The target is a nucleoid-associated protein of the YbaB/EbfC family from Katanobacteria.

Target sequence, possibly one domain of the protein: MFEQMKQLNDLRKQGQKLKSEMERISVEVSEGDVRIKIRGDQEIEEITVDGEKRDDLKKALNKAIKESQKEVSKKLSGMLMDMKVPGL

Starting nanobody (VHH), numbered sequentially along the chain: EVQLVESGGGLVQPGGSLRLSCTTSTSLLNFLFLGWYRQAPGKQRELVASISNRGSTDYADSMKGRFTISRDNARNTVFLEMNNLTTEDTAVYYCNALQFILFRGIQDYWGQGTQVTVSS

All structures and binding effects described here are computed estimates that experiments would have to confirm.

The first variant is S52F/L98V/F103L. In the starting binder, the initial baseline, Ser52 of CDR2 grazes target Met81, while in CDR3 Leu98 rests on target Arg12 and Phe103 on target Asp41 and Gln42. The substitutions are predicted to leave the binder about equally potent at binding the target, and none is kept. Phe52 reaches target Gln4, Met5, Leu8 and Met81, but Val98 trades Arg12 for Leu8, Leu103 retains only Gln42, and the binder's Tyr37 loses its hydrogen bond to Arg12. Gains and losses may cancel.

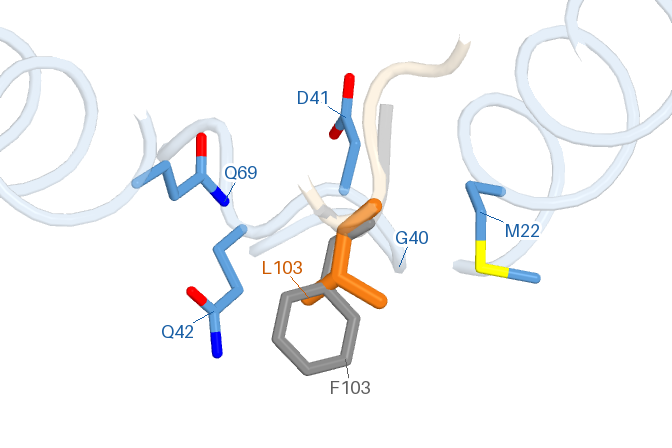
F103L near target Asp41, Gln42 and Gln69, with the old side chain gray, the new one orange and target residues blue. Each close-up shows one of several predicted models, with close polar atoms joined by dashes; the text follows the consensus of the predictions, so the two can differ.

Next comes D58L in CDR2, where the binder's aspartate lies against target Gln4. The substitution enhances predicted affinity for the target, and this variant becomes the baseline. Leu58 keeps Gln4 and adds target Met5. Elsewhere, binder Phe33 gains contact with target Leu88, and binder Ile106 forms a backbone-to-backbone hydrogen bond with target Gly15. A nonpolar side chain probably suits the neighboring methionine better than a carboxylate, which is costly to remove from water.

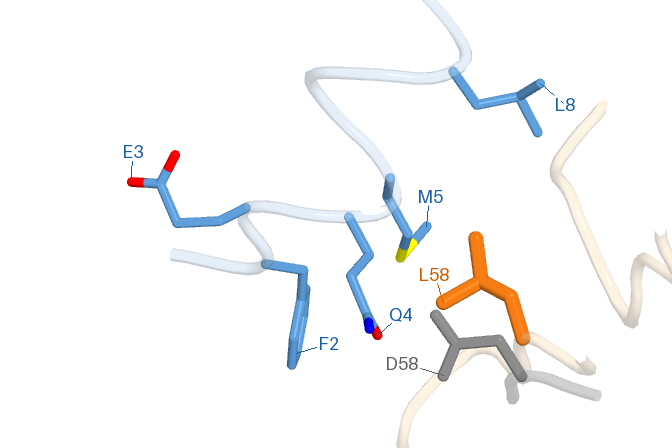
D58L beside target Gln4, Met5 and Leu8.

F100Q alters a CDR3 phenylalanine that, in the current baseline, only brushes target Ser73 and Ser77. In the model it appears to impair binding severely, and it is discarded. No reliable complex emerges, which such light contacts do not explain. The ring did lie against target Leu76 and Leu80 in the starting design, so it may cover nonpolar surface or support the loop in a way that polar glutamine cannot.

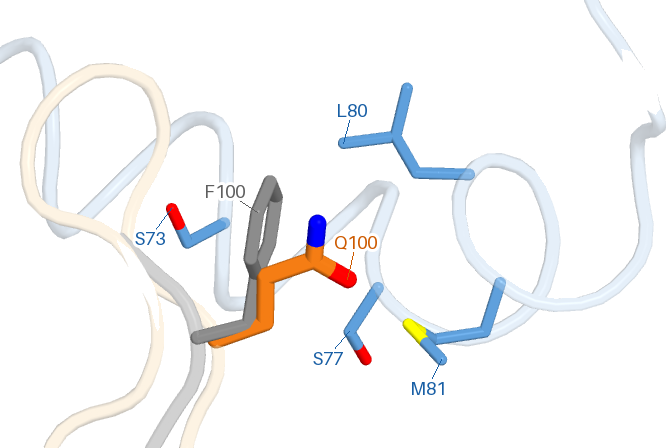
F100Q with target Ser73, Ser77, Leu80 and Met81.

In CDR1, L32Y replaces a leucine nestled against Ser77 and Met81 on a target helix. The substitution is predicted to render the binder far less potent than the baseline, so Leu32 stays. The variant cannot be placed on the target with confidence. Tyrosine's longer, rigid ring and hydroxyl group may be hard to accommodate where leucine fits.

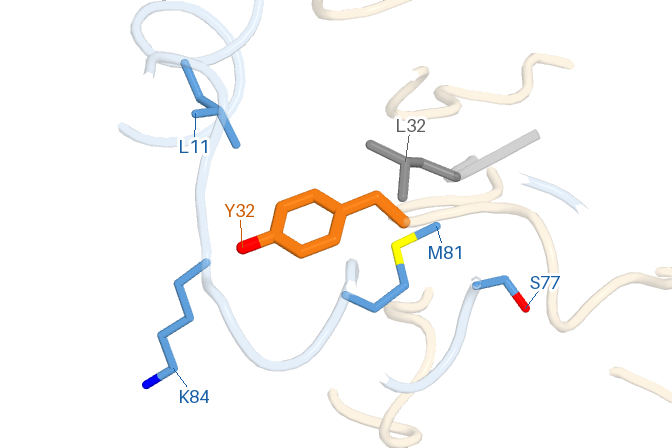
L32Y near target Leu11, Ser77 and Met81.

R104Y changes a CDR3 arginine that forms salt bridges with target Asp41 and Glu43 and hydrogen bonds with Gln69 and the Asp41 backbone. It also leans on target Lys66 and sits near the like charge of Arg39. The substitution sharply reduces predicted affinity and is rejected. No dependable binding arrangement is found. The likely cause is that neutral tyrosine cannot replace the guanidinium group as a partner for the acidic loop.

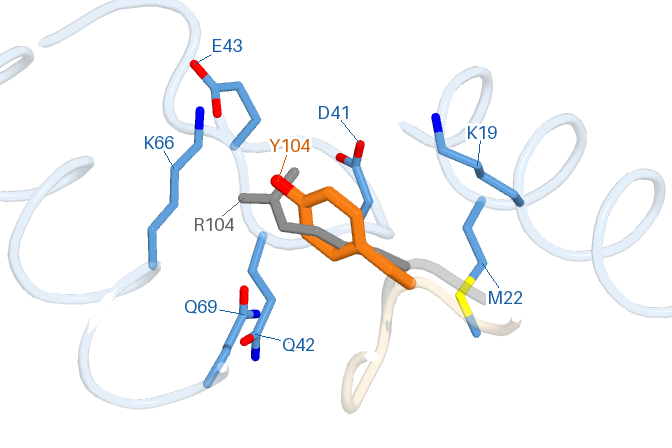
R104Y among target Asp41, Gln42, Glu43, Lys66 and Gln69.

F33M concerns a CDR1 phenylalanine in contact with the target's nonpolar Leu8, Leu11, Met81 and Leu88. When modeled, it appears to enhance binding, and it joins D58L in the baseline. Met33 keeps Leu8, Met81 and Leu88 but gives up Leu11. Binder Asn53 gains a hydrogen bond to target Ser77, while binder Phe103 leaves target Asp41. Methionine is hydrophobic but flexible, and it may settle into this cluster more easily than a rigid ring.

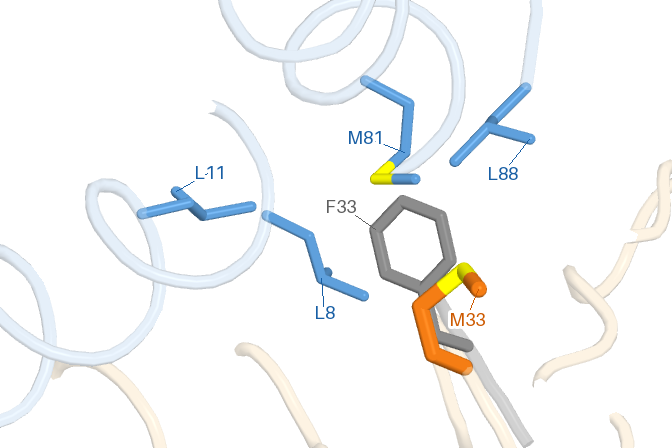
F33M with target Leu8, Leu11, Met81 and Leu88.

F103T/R104H/I106F combines substitutions in CDR3. In the baseline, Phe103 touches target Gln42, Arg104 pairs with target Asp41 and Glu43, and Ile106 rests on target Gly15, with a hydrogen bond between their backbones. The combination is expected to make the binder much less potent, and it is set aside. The model offers no trustworthy complex. Histidine is short and mostly uncharged at neutral pH, so lost salt bridges are a plausible cause, but the other substitutions could also contribute.

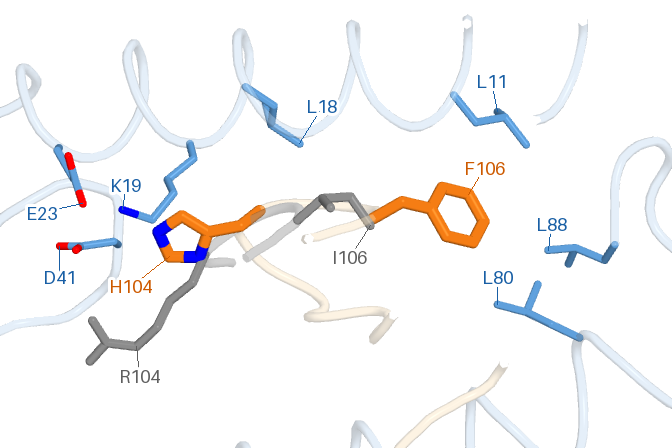
R104H and I106F near target Leu11, Leu18, Lys19 and Asp41.

I106L is tried alone, moving the branch point of the binder side chain that lies over target Gly15. The substitution reduces predicted affinity, and the baseline is unchanged. Leu106 touches target Leu11 as well as Gly15, but the backbone hydrogen bond disappears, and binder Met33 loses target Leu88. The new shape may shift the loop enough to cost more than the added packing returns.

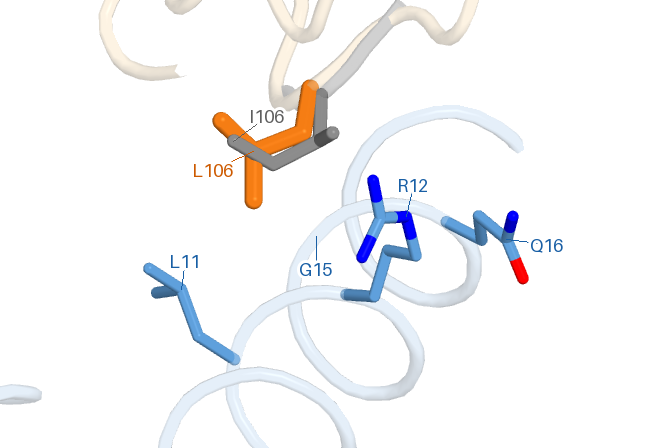
I106L beside target Leu11, Arg12, Gly15 and Gln16.

N53R replaces the CDR2 asparagine that hydrogen-bonds to target Ser77. In the model it appears to impair binding greatly, and it is not adopted. Arg53 lies on target Met81 instead, and binder Lys64 picks up target Met1. Meanwhile, binder Leu32 loses Ser77, Met33 loses Met81, and Arg54 loses a hydrogen bond to the backbone of target Leu88. The long arginine seems to displace its neighbors from the target surface.

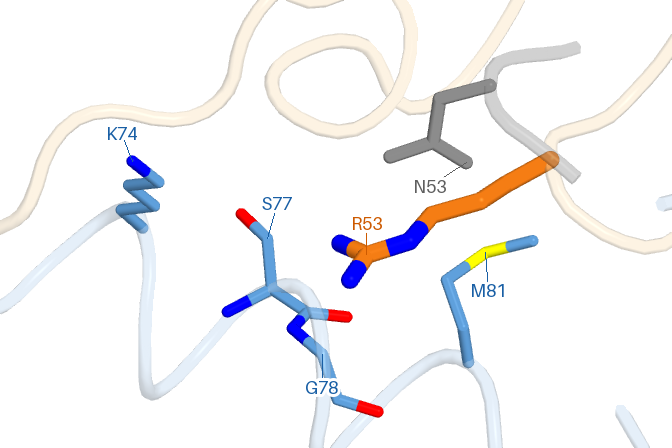
N53R near target Lys74, Ser77, Gly78 and Met81.

L102I changes a CDR3 leucine whose side chain meets target Leu76 and whose backbone hydrogen-bonds to target Ser73. The variant is predicted to be about as potent as the baseline, which keeps Leu102. Ile102 preserves the hydrogen bond and exchanges Leu76 for target Gln69 and Val72, while binder Phe103 regains target Asp41. This stretch of helix apparently offers comparable packing to either isomer.

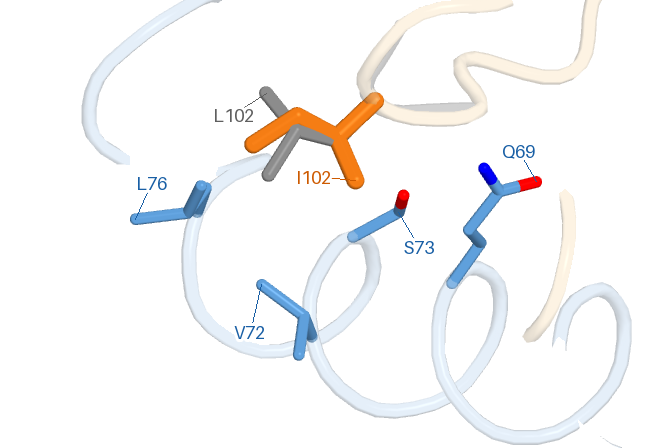
L102I with target Gln69, Val72, Ser73 and Leu76.

L32S returns to the CDR1 leucine that sits against target Ser77 and Met81. The substitution greatly reduces computed affinity and is dropped. The prediction does not settle on a credible complex. Small, polar serine would leave the methionine poorly covered. Together with L32Y, this suggests that the site favors a nonpolar side chain of about leucine's size.

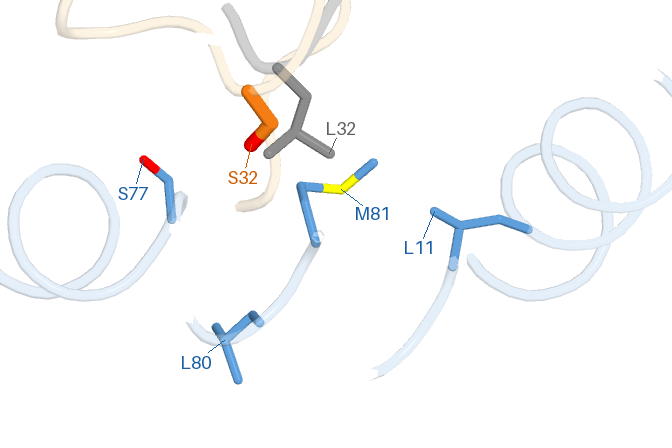
L32S near target Ser77, Leu80 and Met81.

L58Y alters the CDR2 leucine, which in the present baseline contacts target Met1, Gln4, Met5 and Leu88, drawing on both ends of the target chain. As modeled, it appears to impair binding severely, so Leu58 remains. The binder's position on the target becomes uncertain. Either the bulk of the ring or the polarity of its hydroxyl could be at odds with this mostly nonpolar site.

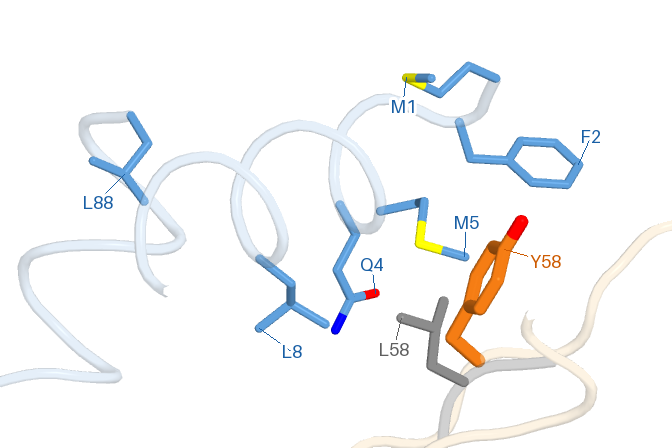
L58Y among target Met1, Gln4, Met5 and Leu88.

L58F puts a ring without the hydroxyl in place of the same leucine, next to target Met1, Gln4, Met5 and Leu88. This is predicted to render the binder far less potent than the baseline, and it is not retained. Again, no convincing complex forms. Since phenylalanine is fully nonpolar, the size or flat shape of the ring is a likelier problem than tyrosine's hydroxyl alone.

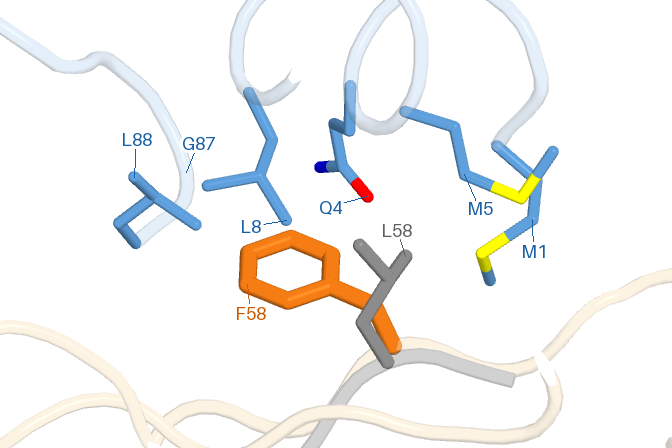
L58F with target Met1, Gln4, Met5, Gly87 and Leu88.

L58N gives that leucine's place among target Met1, Gln4, Met5 and Leu88 to an amide of similar size. The substitution strongly reduces predicted affinity and is rejected. The model cannot position this variant reliably, so suitable size alone seems insufficient. Both aspartate and asparagine fare worse than leucine, pointing to a preference for a compact aliphatic group, although aspartate did allow a modeled complex in the starting design.

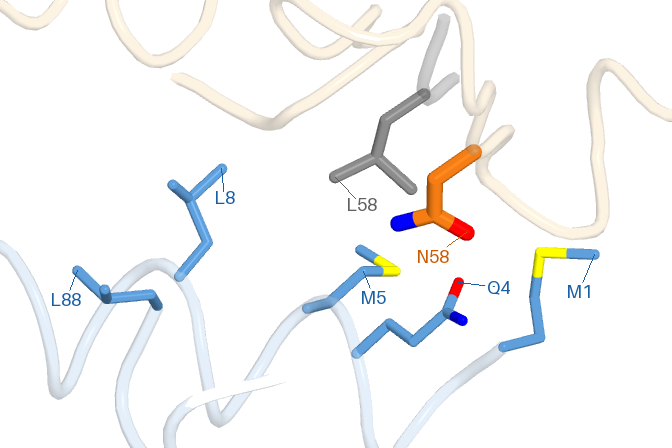
L58N beside target Met1, Gln4, Met5 and Leu88.

At the base of CDR3, N96H replaces an asparagine that hydrogen-bonds to target Arg12. In the model it appears to impair binding markedly, and Asn96 is kept. His96 makes only glancing contact with the arginine, and the binder's framework Tyr37 also loses its hydrogen bond to it. The bulkier imidazole probably cannot present an acceptor where the amide did, disturbing the network around Arg12.

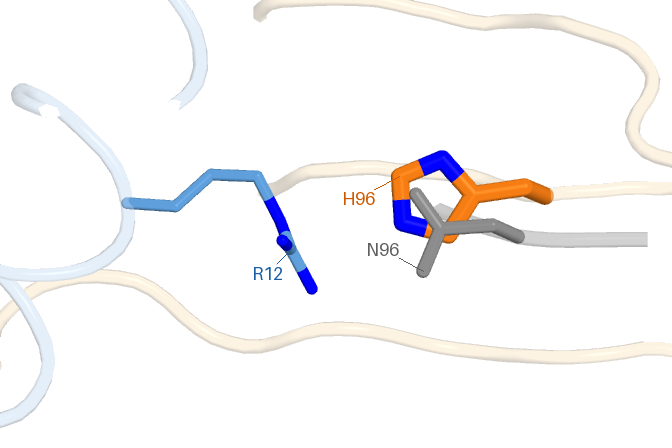
N96H next to target Arg12.

N30D/T57A/I106L changes a residue in each CDR. In the baseline, Asn30 hydrogen-bonds to target Lys74, Thr57 grazes target Leu88, and Ile106 meets target Gly15 through packing and a backbone hydrogen bond. Together the substitutions are predicted to render the binder more potent, and all are carried into the new baseline.

Asp30 forms salt bridges with target Lys70 and Lys74, while Ala57 still only skims Leu88. Leu106 adds target Leu11 and this time preserves the backbone hydrogen bond, although binder Arg104 now lies near the like charge of target Lys66. Charge pairing by Asp30 is an attractive explanation, especially as I106L alone was unfavorable, but neither N30D nor T57A is tested separately, so the gain belongs to the combination.

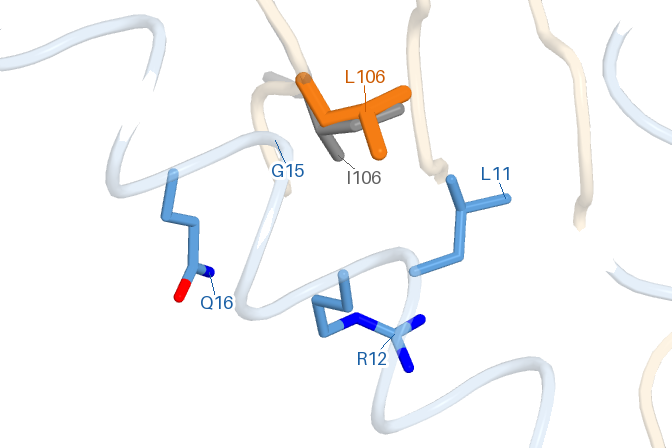
I106L, as part of N30D/T57A/I106L, with target Leu11, Arg12, Gly15 and Gln16.

R104W replaces the CDR3 arginine that bridges to target Asp41 and Glu43 and hydrogen-bonds to Gln69, close to the positive Arg39 and Lys66. The substitution greatly reduces predicted affinity, and the baseline stands. No well-defined complex is obtained. Tryptophan would remove any repulsion from the basic neighbors, but, like tyrosine and histidine, it brings a ring without a dependable positive charge. Pairing with the acidic residues apparently matters more.

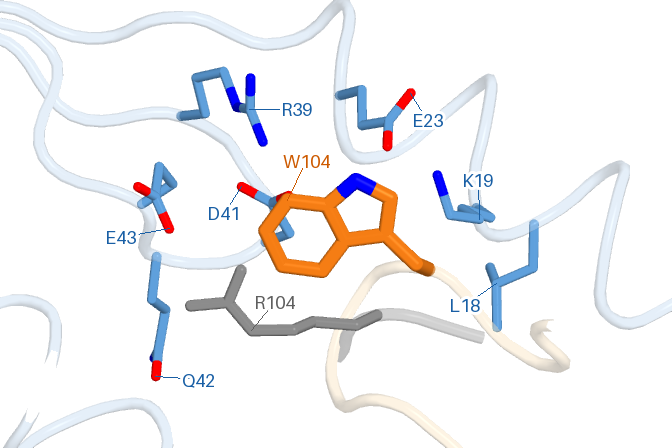
R104W laid onto the baseline's pose, near target Arg39, Asp41, Gln42 and Glu43.

The best design overall is N30D/F33M/T57A/D58L/I106L. Its predicted binding is far better than that of the starting nanobody, and its interface is modeled with moderate confidence.

Its sequence is: EVQLVESGGGLVQPGGSLRLSCTTSTSLLDFLMLGWYRQAPGKQRELVASISNRGSALYADSMKGRFTISRDNARNTVFLEMNNLTTEDTAVYYCNALQFILFRGLQDYWGQGTQVTVSS

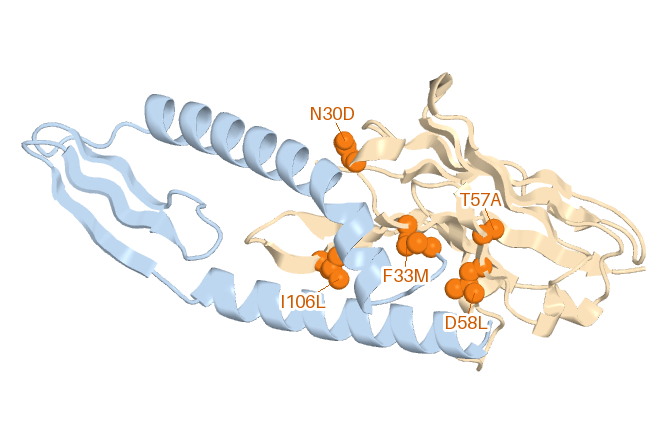
The whole final complex, with the target pale blue, the binder pale orange and side chains that differ from the start shown as orange spheres.

Against this target, the predictions favor moderately sized hydrophobic side chains on the surface formed by its Met1, Met5, Leu8, Met81 and Leu88. The binder supplies them as Leu32, Met33 and Leu58. Aromatic rings at 32 and 58 are disfavored, as are serine at 32 and asparagine at 58, and methionine is preferred to phenylalanine at 33. In CDR3, position 100 favors phenylalanine over glutamine, while 102 accepts leucine or isoleucine. At 106, leucine is supported only in the combination that preserves the backbone hydrogen bond to target Gly15.

Around this nonpolar surface, the predictions favor closely matched polar partners. Binder Arg104 faces target Asp41 and Glu43, and aromatic replacements are best avoided. Target Arg12 is held by the binder's Tyr37, Asn96 and Asp108, and target Ser77 by binder Asn53; histidine at 96 and arginine at 53 each cost neighboring contacts as well as the original hydrogen bond. An aspartate at binder position 30 complements target Lys70 and Lys74, although its individual contribution remains uncertain.